Changing a minibinder against a Vibrio SulA-like protein

The target is the SulA-like leucine-rich domain-containing protein from Vibrio.

Target sequence: MYQASAHNHFSNQVHPAIQQTCDIDFFDKLEVLSQQDQWILFTSECPKISSLDLTSSQVNPKKIIQMKPSHTQSELQIVVRAIKAGNASAIVASGKINIVNQNLLKQLAHEHHCEVFFL

Starting binder sequence: SSEEIEKLLDKVLESINKVSDPTIRMVLSALYIGDYETAFDVVLEKLKELVKEDPKYAKYLKKLEAYEDAPENPESKFLKAVSEIAKEQLKAEQ

Predicted starting complex, target first:
Amino acid sequence: MYQASAHNHFSNQVHPAIQQTCDIDFFDKLEVLSQQDQWILFTSECPKISSLDLTSSQVNPKKIIQMKPSHTQSELQIVVRAIKAGNASAIVASGKINIVNQNLLKQLAHEHHCEVFFL
Amino acid sequence: SSEEIEKLLDKVLESINKVSDPTIRMVLSALYIGDYETAFDVVLEKLKELVKEDPKYAKYLKKLEAYEDAPENPESKFLKAVSEIAKEQLKAEQ
């Protein structure tokens, strides 16, 4: 058996390269992604970009676009379309999207070579 | 009309994959998402950058700014703005 154990590791030994890490490096990831040609999209439900502390990072603010509110589409529908458009390296959405849908969105984004973050 | 909208969205999606200019891709992406105000804002910001490099673009920026506060819906605002730029480009290339 080894190991098994579907819950807490693969084999008994965890190398640093395969150890799960908390995804708390949001600004570090955005810094890297903002240097690419693709865009970083924030939904309108996120805090305004001006209220985020970007000054301690080298995030390129010209690569960030915050979308306008929709009267006809939910935040979930907007994120799905933004992923399918394939034009964003990152999509940042609000944490109001429930966890089941957050996990589905992460899977969809992975299939489209995009990262999604939930604030 | 729902079926017609889906066919148009599929064509927009296909067009995004064929375009390499990041600004044009963002405009098409905003159209695909249905966020016409973002599409307008992306075009407006690009013109502001172009004016800094070449003042001859100032006439197009002025025309777009006239639509910025218009009470029209965002789709009509975007279409009118793009149409005006296209007409000016055709005249300039004669």
């Amino acid at each position: 058996m080894y190991q098994a154990s579907a819950h807490n590791h693969f084999s008994n030994q965890v190398h640093p390269a395969i150890q799960q890490t908390c995804d708390i490096d949001f600004f570090d990831k955005l810094e890297v992604l903002s240097q690419q040609d693709q865009w970083i999209l924030f939904t309108s439900e996120c805090p305004k970009i001006s209220s985020l502390d970007l000054t301690s990072s080298q995030v390129n603010p010209k690569k960030i676009i915050q979308m306008k509110p929709s009267h006809t589409q939910s935040e979930l529908q907007i994120v799905v379309r933004a992923i399918k458009a394939g034009n964003a390296s990152a999509i940042v959405a609000s944490g109001k999207i429930n966890i089941v849908n957050q996990n589905l969105l992460k899977q969809l984004a992975h299939e489209h070579h995009c990262e999604v973050f939930f604030l | 009309s729902s079926e017609e909208i889906e066919k148009l969205l599929d064509k927009v999606l296909e067009s995004i994959n064929k375009v390499s200019d990041p600004t044009i891709r963002m405009v098409l992406s905003a159209l695909y998402i249905g966020d016409y105000e973002t599409a307008f804002d992306v075009v407006l910001e690009k013109l502001k950058e172009l004016v800094k490099e070449d003042p001859k673009y100032a006439k197009y920026l002025k025309k777009l700014e006239a639509y910025e506060d218009a009470p029209e819906n965002p789709e009509s605002k975007f279409l009118k703005a793009v149409s005006e730029i296209a007409k000016e480009q055709l005249k300039a290339e004669q």

All structures and binding outcomes here come from computation, and none has been measured.

Step 1. L9K+L13F alters the binder's first helix, where Leu9 grazes target Arg81 and Leu13 rests on target Ala85. Computed binding goes down sharply, and no reliable bound structure emerges. Lysine may be repelled by the arginine, or phenylalanine may fit poorly, but the pair cannot separate these effects.

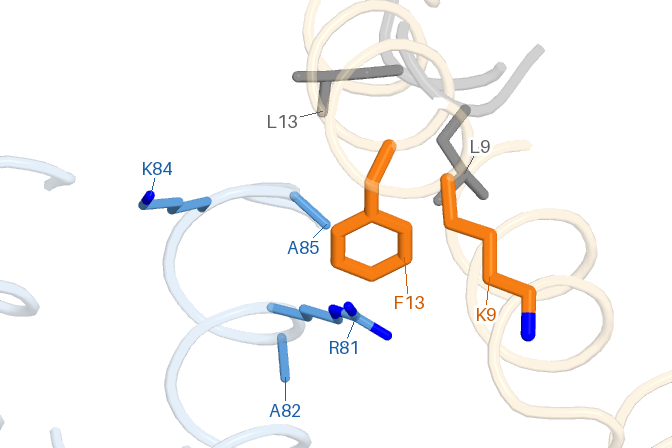
L9K+L13F near target Arg81 and Ala85, with old side chains in gray, new ones in orange and target residues in blue. Each close-up shows one of several predicted models, with close polar atoms joined by dashes; the description keeps to bonds found in a majority of the models.

Step 2. The starting design is still the current lead. L9I+D41H replaces binder Leu9, at the edge of target Arg81, and Asp41, which forms a salt bridge with target Lys68. The pair is predicted to weaken binding greatly. The binder's placement becomes uncertain, perhaps because histidine lacks the negative charge that paired with the lysine.

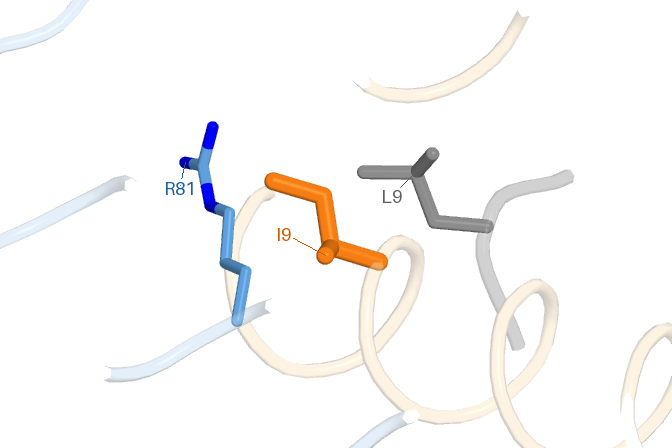
L9I beside target Arg81.

Step 3. M26F+S29L changes the second helix. Binder Met26 lies against target Trp39, Leu41 and Ile65, while binder Ser29 hydrogen-bonds to target Asn87. This is expected to hurt badly, and the complex cannot be modelled with confidence. Leucine has no hydroxyl for that bond, and a rigid ring may suit the hydrophobic patch less well than flexible methionine.

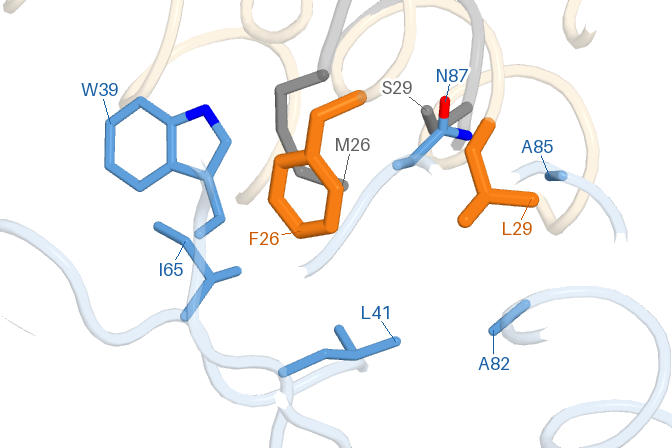
M26F+S29L among target Trp39, Leu41, Ile65 and Asn87.

Step 4. Y32R+V42F replaces binder Tyr32, which lies across target Arg81, Lys84 and Ala85, and binder Val42, which brushes target Ile65. The combination is predicted to be very harmful. There is no trustworthy structure to inspect, but an arginine beside two positive target side chains plausibly causes repulsion.

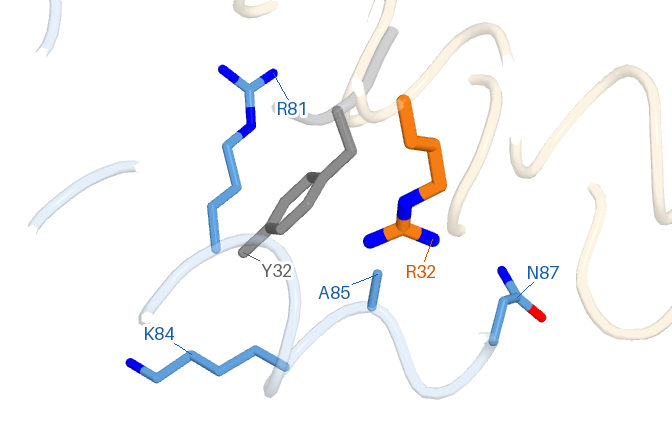
Y32R beside target Arg81, Lys84 and Ala85.

Step 5. I33Y+G34T alters two binder neighbours. Ile33 sits against target Met67, Arg81 and Ala82 and bonds through its backbone to target Gln73, which binder Gly34 only just reaches. Computed binding falls steeply, leaving no clear bound arrangement. Tyrosine may bury a hydroxyl unfavorably, or threonine may strain the end of the helix, where glycine often adopts unusual backbone angles.

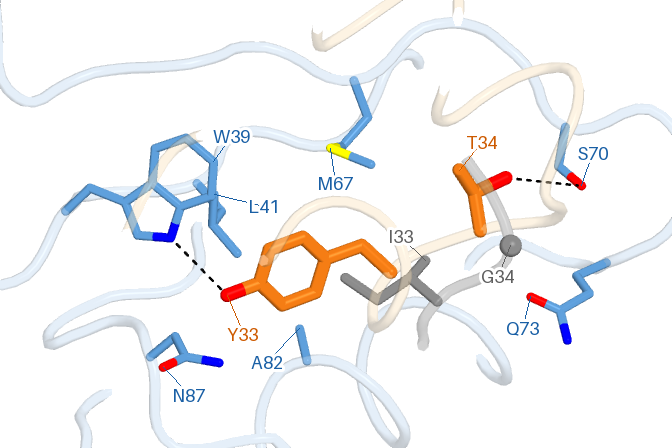
I33Y+G34T near target Met67, Gln73 and Ala82.

Step 6. R25K+E72D keeps both charges. Binder Arg25 hydrogen-bonds to the target's Asn87 and Gly86 backbone, while binder Glu72, in a loop, makes no lasting target contact. The pair is predicted to weaken binding severely, and its docking is uncertain. In this lead's orientation, lysine may be unable to reproduce the bonds of arginine's forked tip.

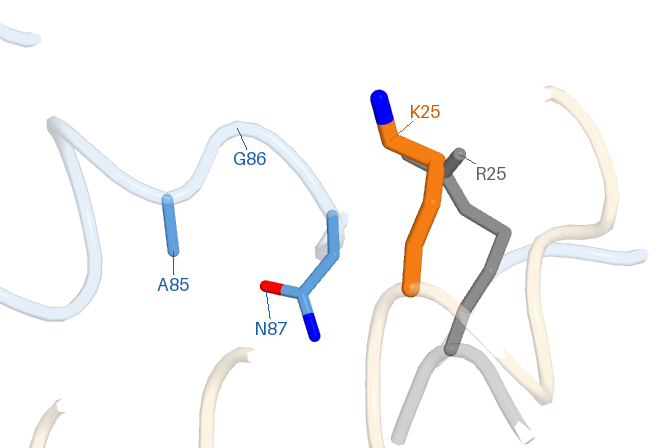
R25K beside target Ala85, Gly86 and Asn87.

Step 7. L13A+Y36P trims binder Leu13, which touches target Ala85, and puts proline at binder position 36, which has no stable target contact. Computed binding goes down. Neither new residue holds on to the target, and the binder shifts. Its Asp35 trades target Lys68 for hydrogen bonds to Ser70 and the His71 backbone, its Val42 meets target Lys68, and its Tyr32 leaves target Lys84. Lost packing or a proline-altered third helix could be responsible.

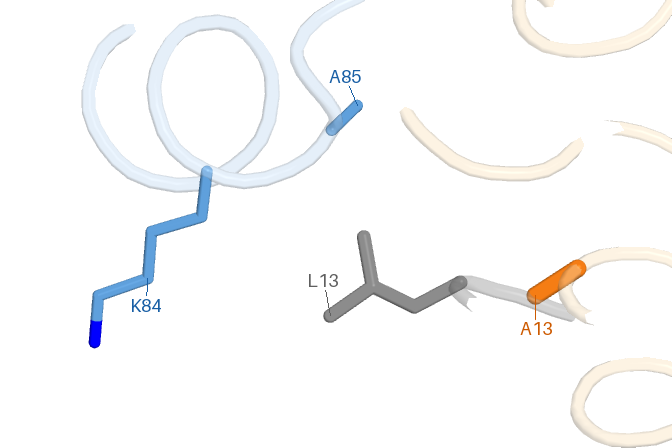
L13A near target Lys84 and Ala85.

Step 8. R25K+E37D revisits binder Arg25, the partner of target Gly86 and Asn87, and shortens binder Glu37, which leans on target Lys68. This is expected to hurt greatly, and no dependable complex results. Sharing R25K with step 6 casts suspicion on lysine in the starting design, although neither step isolates it.

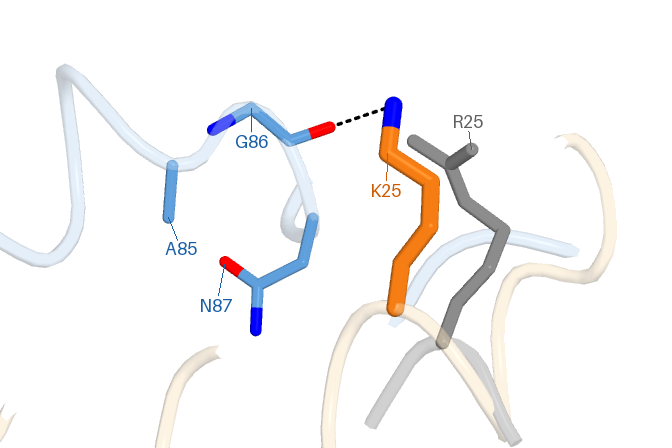
R25K with target Ala85, Gly86 and Asn87.

Step 9. R25I+D41N removes two binder charges: Arg25, bonded to target Gly86 and Asn87, and Asp41, paired with target Lys68. A large drop in computed binding follows. The new contacts are unresolved, but isoleucine's side chain cannot hydrogen-bond and asparagine cannot form a salt bridge, so either loss could matter.

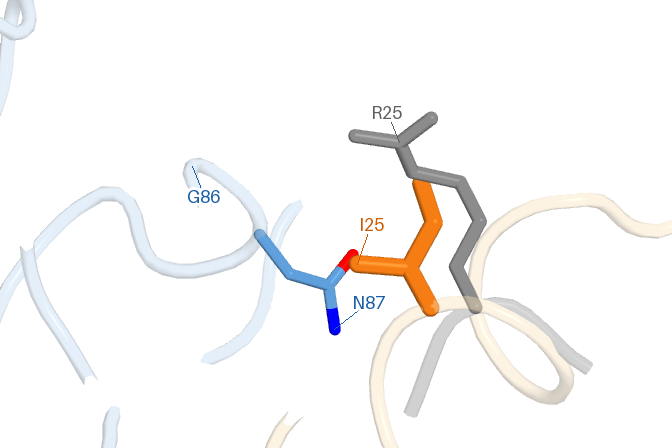
R25I near target Gly86 and Asn87, with the variant superimposed on the earlier design's pose.

Step 10. L13I+E37Q makes modest changes to binder Leu13, on target Ala85, and binder Glu37, on target Lys68. Together they are predicted to be strongly harmful, with no settled binding position. Glutamine gives up a negative charge near the lysine and isoleucine suits helices less well, though the contacts do not clearly explain so large an effect.

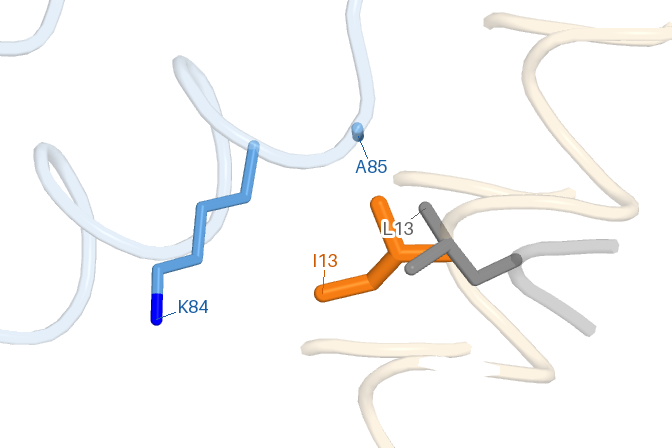
L13I beside target Lys84 and Ala85.

Step 11. T38F+D41Q changes two binder residues that hold target Lys68: Thr38 bonds to its backbone and Asp41 pairs with its charge. Computed binding plunges, and the binder cannot be placed reliably. Removing both the hydroxyl and the negative charge probably loosens the hold on this target loop.

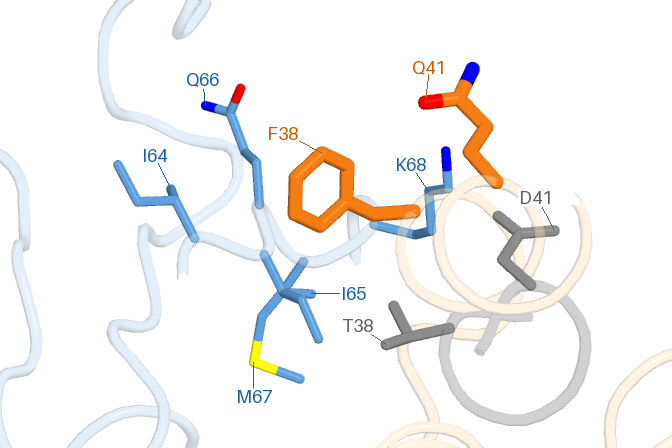
T38F+D41Q along target Ile64 to Lys68, with the variant overlaid on the earlier design's pose.

Step 12. L9F+P22E replaces binder Leu9, in faint contact with target Arg81, and binder Pro22, whose backbone hydrogen-bonds to target Trp39. The pair is expected to hurt considerably. Without a credible structure the cause is a guess, but glutamate could be repelled by nearby target Asp37.

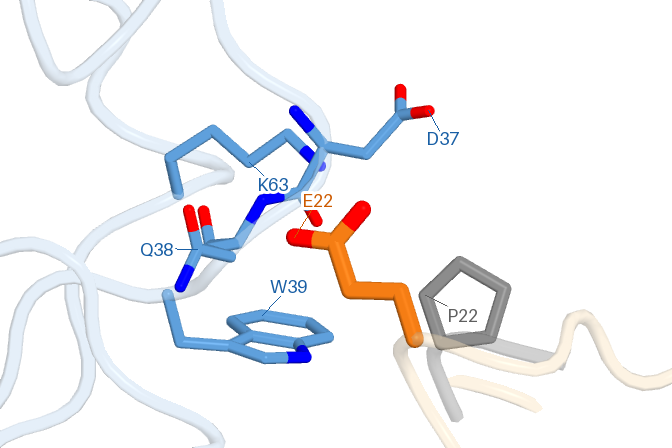
P22E near target Asp37, Trp39 and Lys63, with the variant placed on the earlier design's pose.

Step 13. D35E+A70E alters two binder loop positions. Asp35 touches target Met67 and Lys68 and bonds to the latter's backbone, while binder Ala70 has no persistent target contact. The pair is predicted to strengthen binding greatly, and this variant becomes the current lead. Glu35 forms a salt bridge with target Arg81, while binder Glu70 stays out of steady contact. The binder shifts: its Leu9 meets target Arg81, its Asn17 bonds to target Asn87, and its Pro22 exchanges the bond to target Trp39 for contact with Asp37. Binder Met26 leaves target Leu41 and Ile65. Glutamate's longer reach at position 35 is a likely explanation, although A70E may contribute.

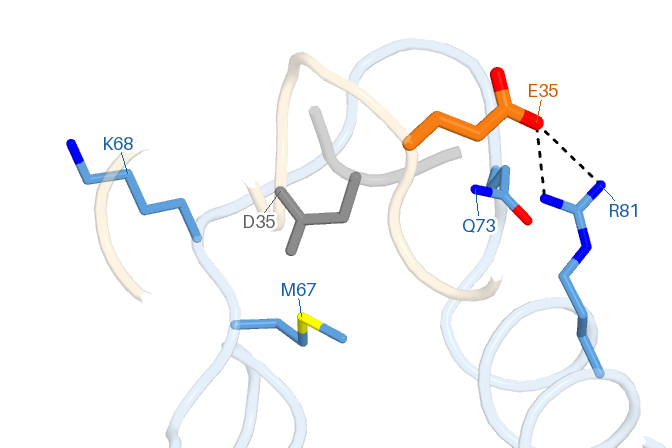
D35E among target Met67, Lys68, Gln73 and Arg81.

Step 14. R25K+L50F is made on the new lead, whose Arg25 touches and hydrogen-bonds to target Asn87 and whose Leu50 skims target Trp39. Computed binding goes up, and both substitutions join the current lead. Binder Lys25 touches Asn87 without the bond, and binder Phe50 grazes target Lys62. Binder Met26 moves from target Gln38, Asn87 and Ala88 to Lys63 and Ile65, while binder Ser29 gains target Trp39. The repacking may explain the gain, but neither substitution is isolated. The contrast with steps 6 and 8 suggests that lysine's effect depends on the binder's orientation or its accompanying substitutions.

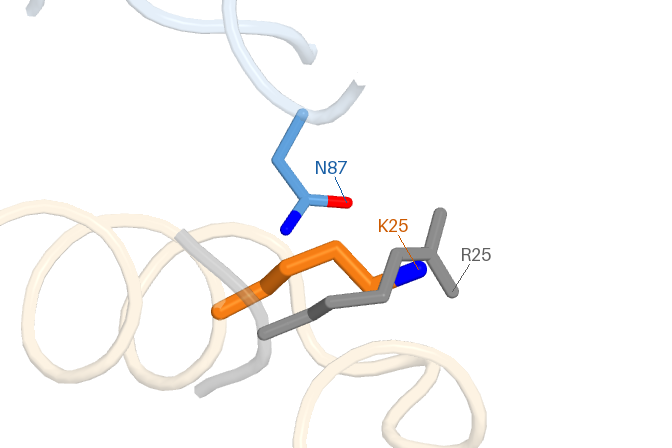
R25K beside target Asn87.

Step 15. M26Y+K46N replaces binder Met26, nestled against target Trp39, Lys63 and Ile65, and binder Lys46, bonded to the backbone of target Pro61 and Ile64. This is predicted to weaken binding substantially. Tyr26 lies on target Asp37 and Trp39, and binder Asn46 bonds to the backbone of target Lys62. Binder Val42 gains target Ile65, but binder Pro22, Ser29 and Ile33 lose their respective links to target Asp37, Trp39 and Gln73. The ring may fit the patch poorly, or asparagine may be too short to make lysine's bonds.

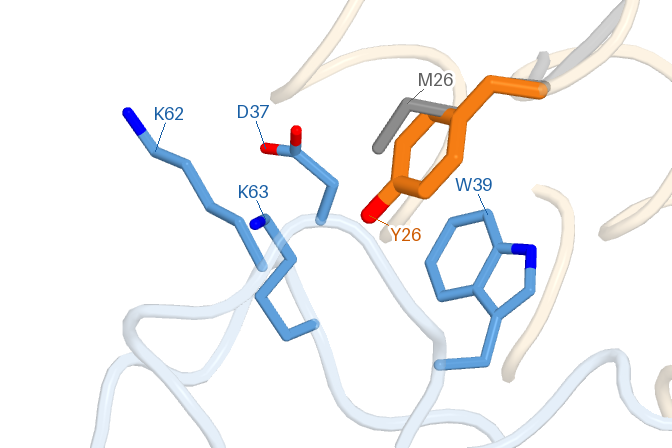
M26Y near target Asp37, Trp39 and Lys63, with the old binder superimposed on the new pose.

Step 16. G34S+E37D changes binder Gly34, lightly touching target Met67 and Gln73, and binder Glu37, which in the current lead hydrogen-bonds to target Ser70 and His71. Computed binding goes far down. Binder Ser34 gains a backbone bond to target Gln73, but binder Asp37 has no lasting contact. Binder Ser29 also loses packing against target Asn87, as does binder Ala39 against target Met67. Aspartate probably falls short of the target loop. It also appeared in the loss at step 8, though it is never tested alone.

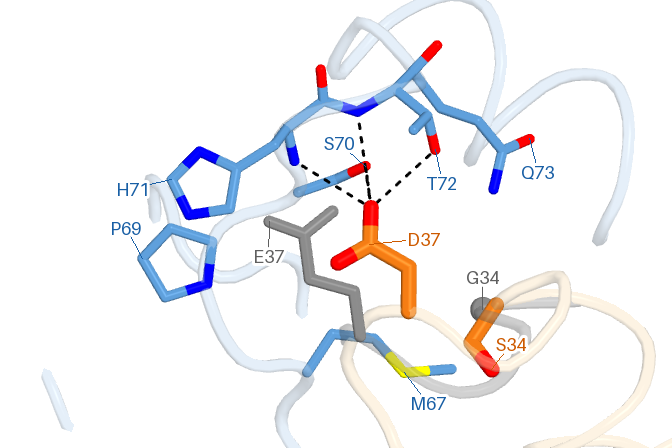
G34S+E37D near target Met67, Ser70, His71 and Gln73.

Step 17. L13Q+I33W replaces binder Leu13, on target Ala85, and binder Ile33, surrounded by target Trp39, Leu41, Met67, Ala82 and Ala85. The pair is predicted to be harmless but no real help, so the current lead stays. Binder Gln13 only brushes target Lys84 and Ala85. Binder Trp33 keeps most of the hydrophobic contacts, trading target Ala85 and a backbone bond to Gln73 for Asn87 and Ala88. Target Asn87 swaps a bond with binder Asn17 for one with the Lys25 backbone. Binder Met26 moves from target Ile65 to Asp37 and Gln38, and binder Ser29 leaves target Trp39. The site seems able to hold a large ring, with gains and losses roughly cancelling.

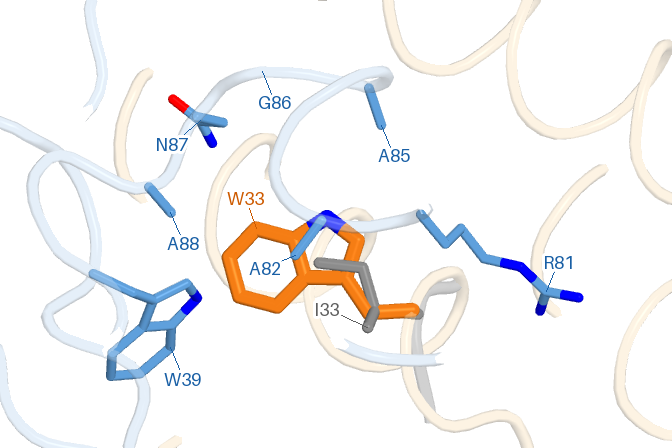
I33W among target Trp39, Ala82, Asn87 and Ala88.

The best design overall comes from step 14. It carries R25K+D35E+L50F+A70E and is predicted to bind far better than the starting design, with a confidently modelled interface.

Final binder sequence: SSEEIEKLLDKVLESINKVSDPTIKMVLSALYIGEYETAFDVVLEKLKEFVKEDPKYAKYLKKLEAYEDEPENPESKFLKAVSEIAKEQLKAEQ

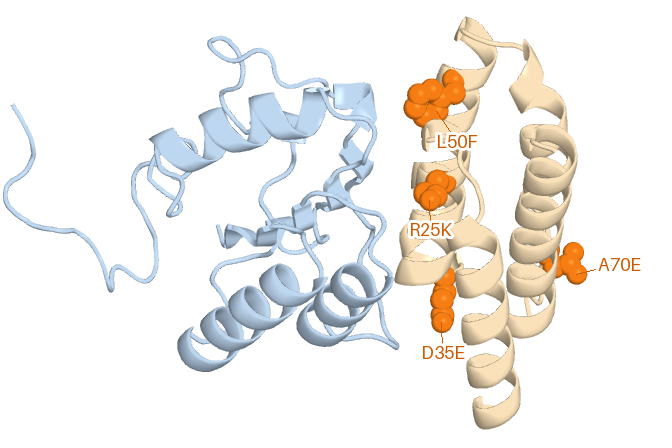
The whole final complex, with the target in pale blue, the binder in pale orange and side chains that differ from the start as orange spheres.

The predictions favor a hydrophobic centre on the binder's second helix. Met26 and Ile33 cover the target surface around Trp39, Leu41, Ile65 and Met67, while binder Leu9, Leu13 and Tyr32 lie along the target helix bearing Arg81 and Ala85. Flexible methionine appears to suit binder position 26, and position 33 can also take tryptophan, at least alongside L13Q.

Around that centre, the predictions favor polar side chains of suitable reach. Binder Glu35 pairs with target Arg81, binder Glu37 with target Ser70 and His71, and binder Glu53 with target Lys62. Binder Lys46 reaches the backbone of target Pro61 and Ile64, binder Thr38 holds target Lys68, and binder Asn17, Lys25 and Ser29 surround target Asn87.

Because every substitution came in a pair, the warnings are tentative. The predictions argue against shortening the binder's Glu37 or Lys46, neutralizing Asp41, replacing Gly34, adding positive charge at positions 9 or 32, and placing bulkier side chains at positions 26, 29 or 38.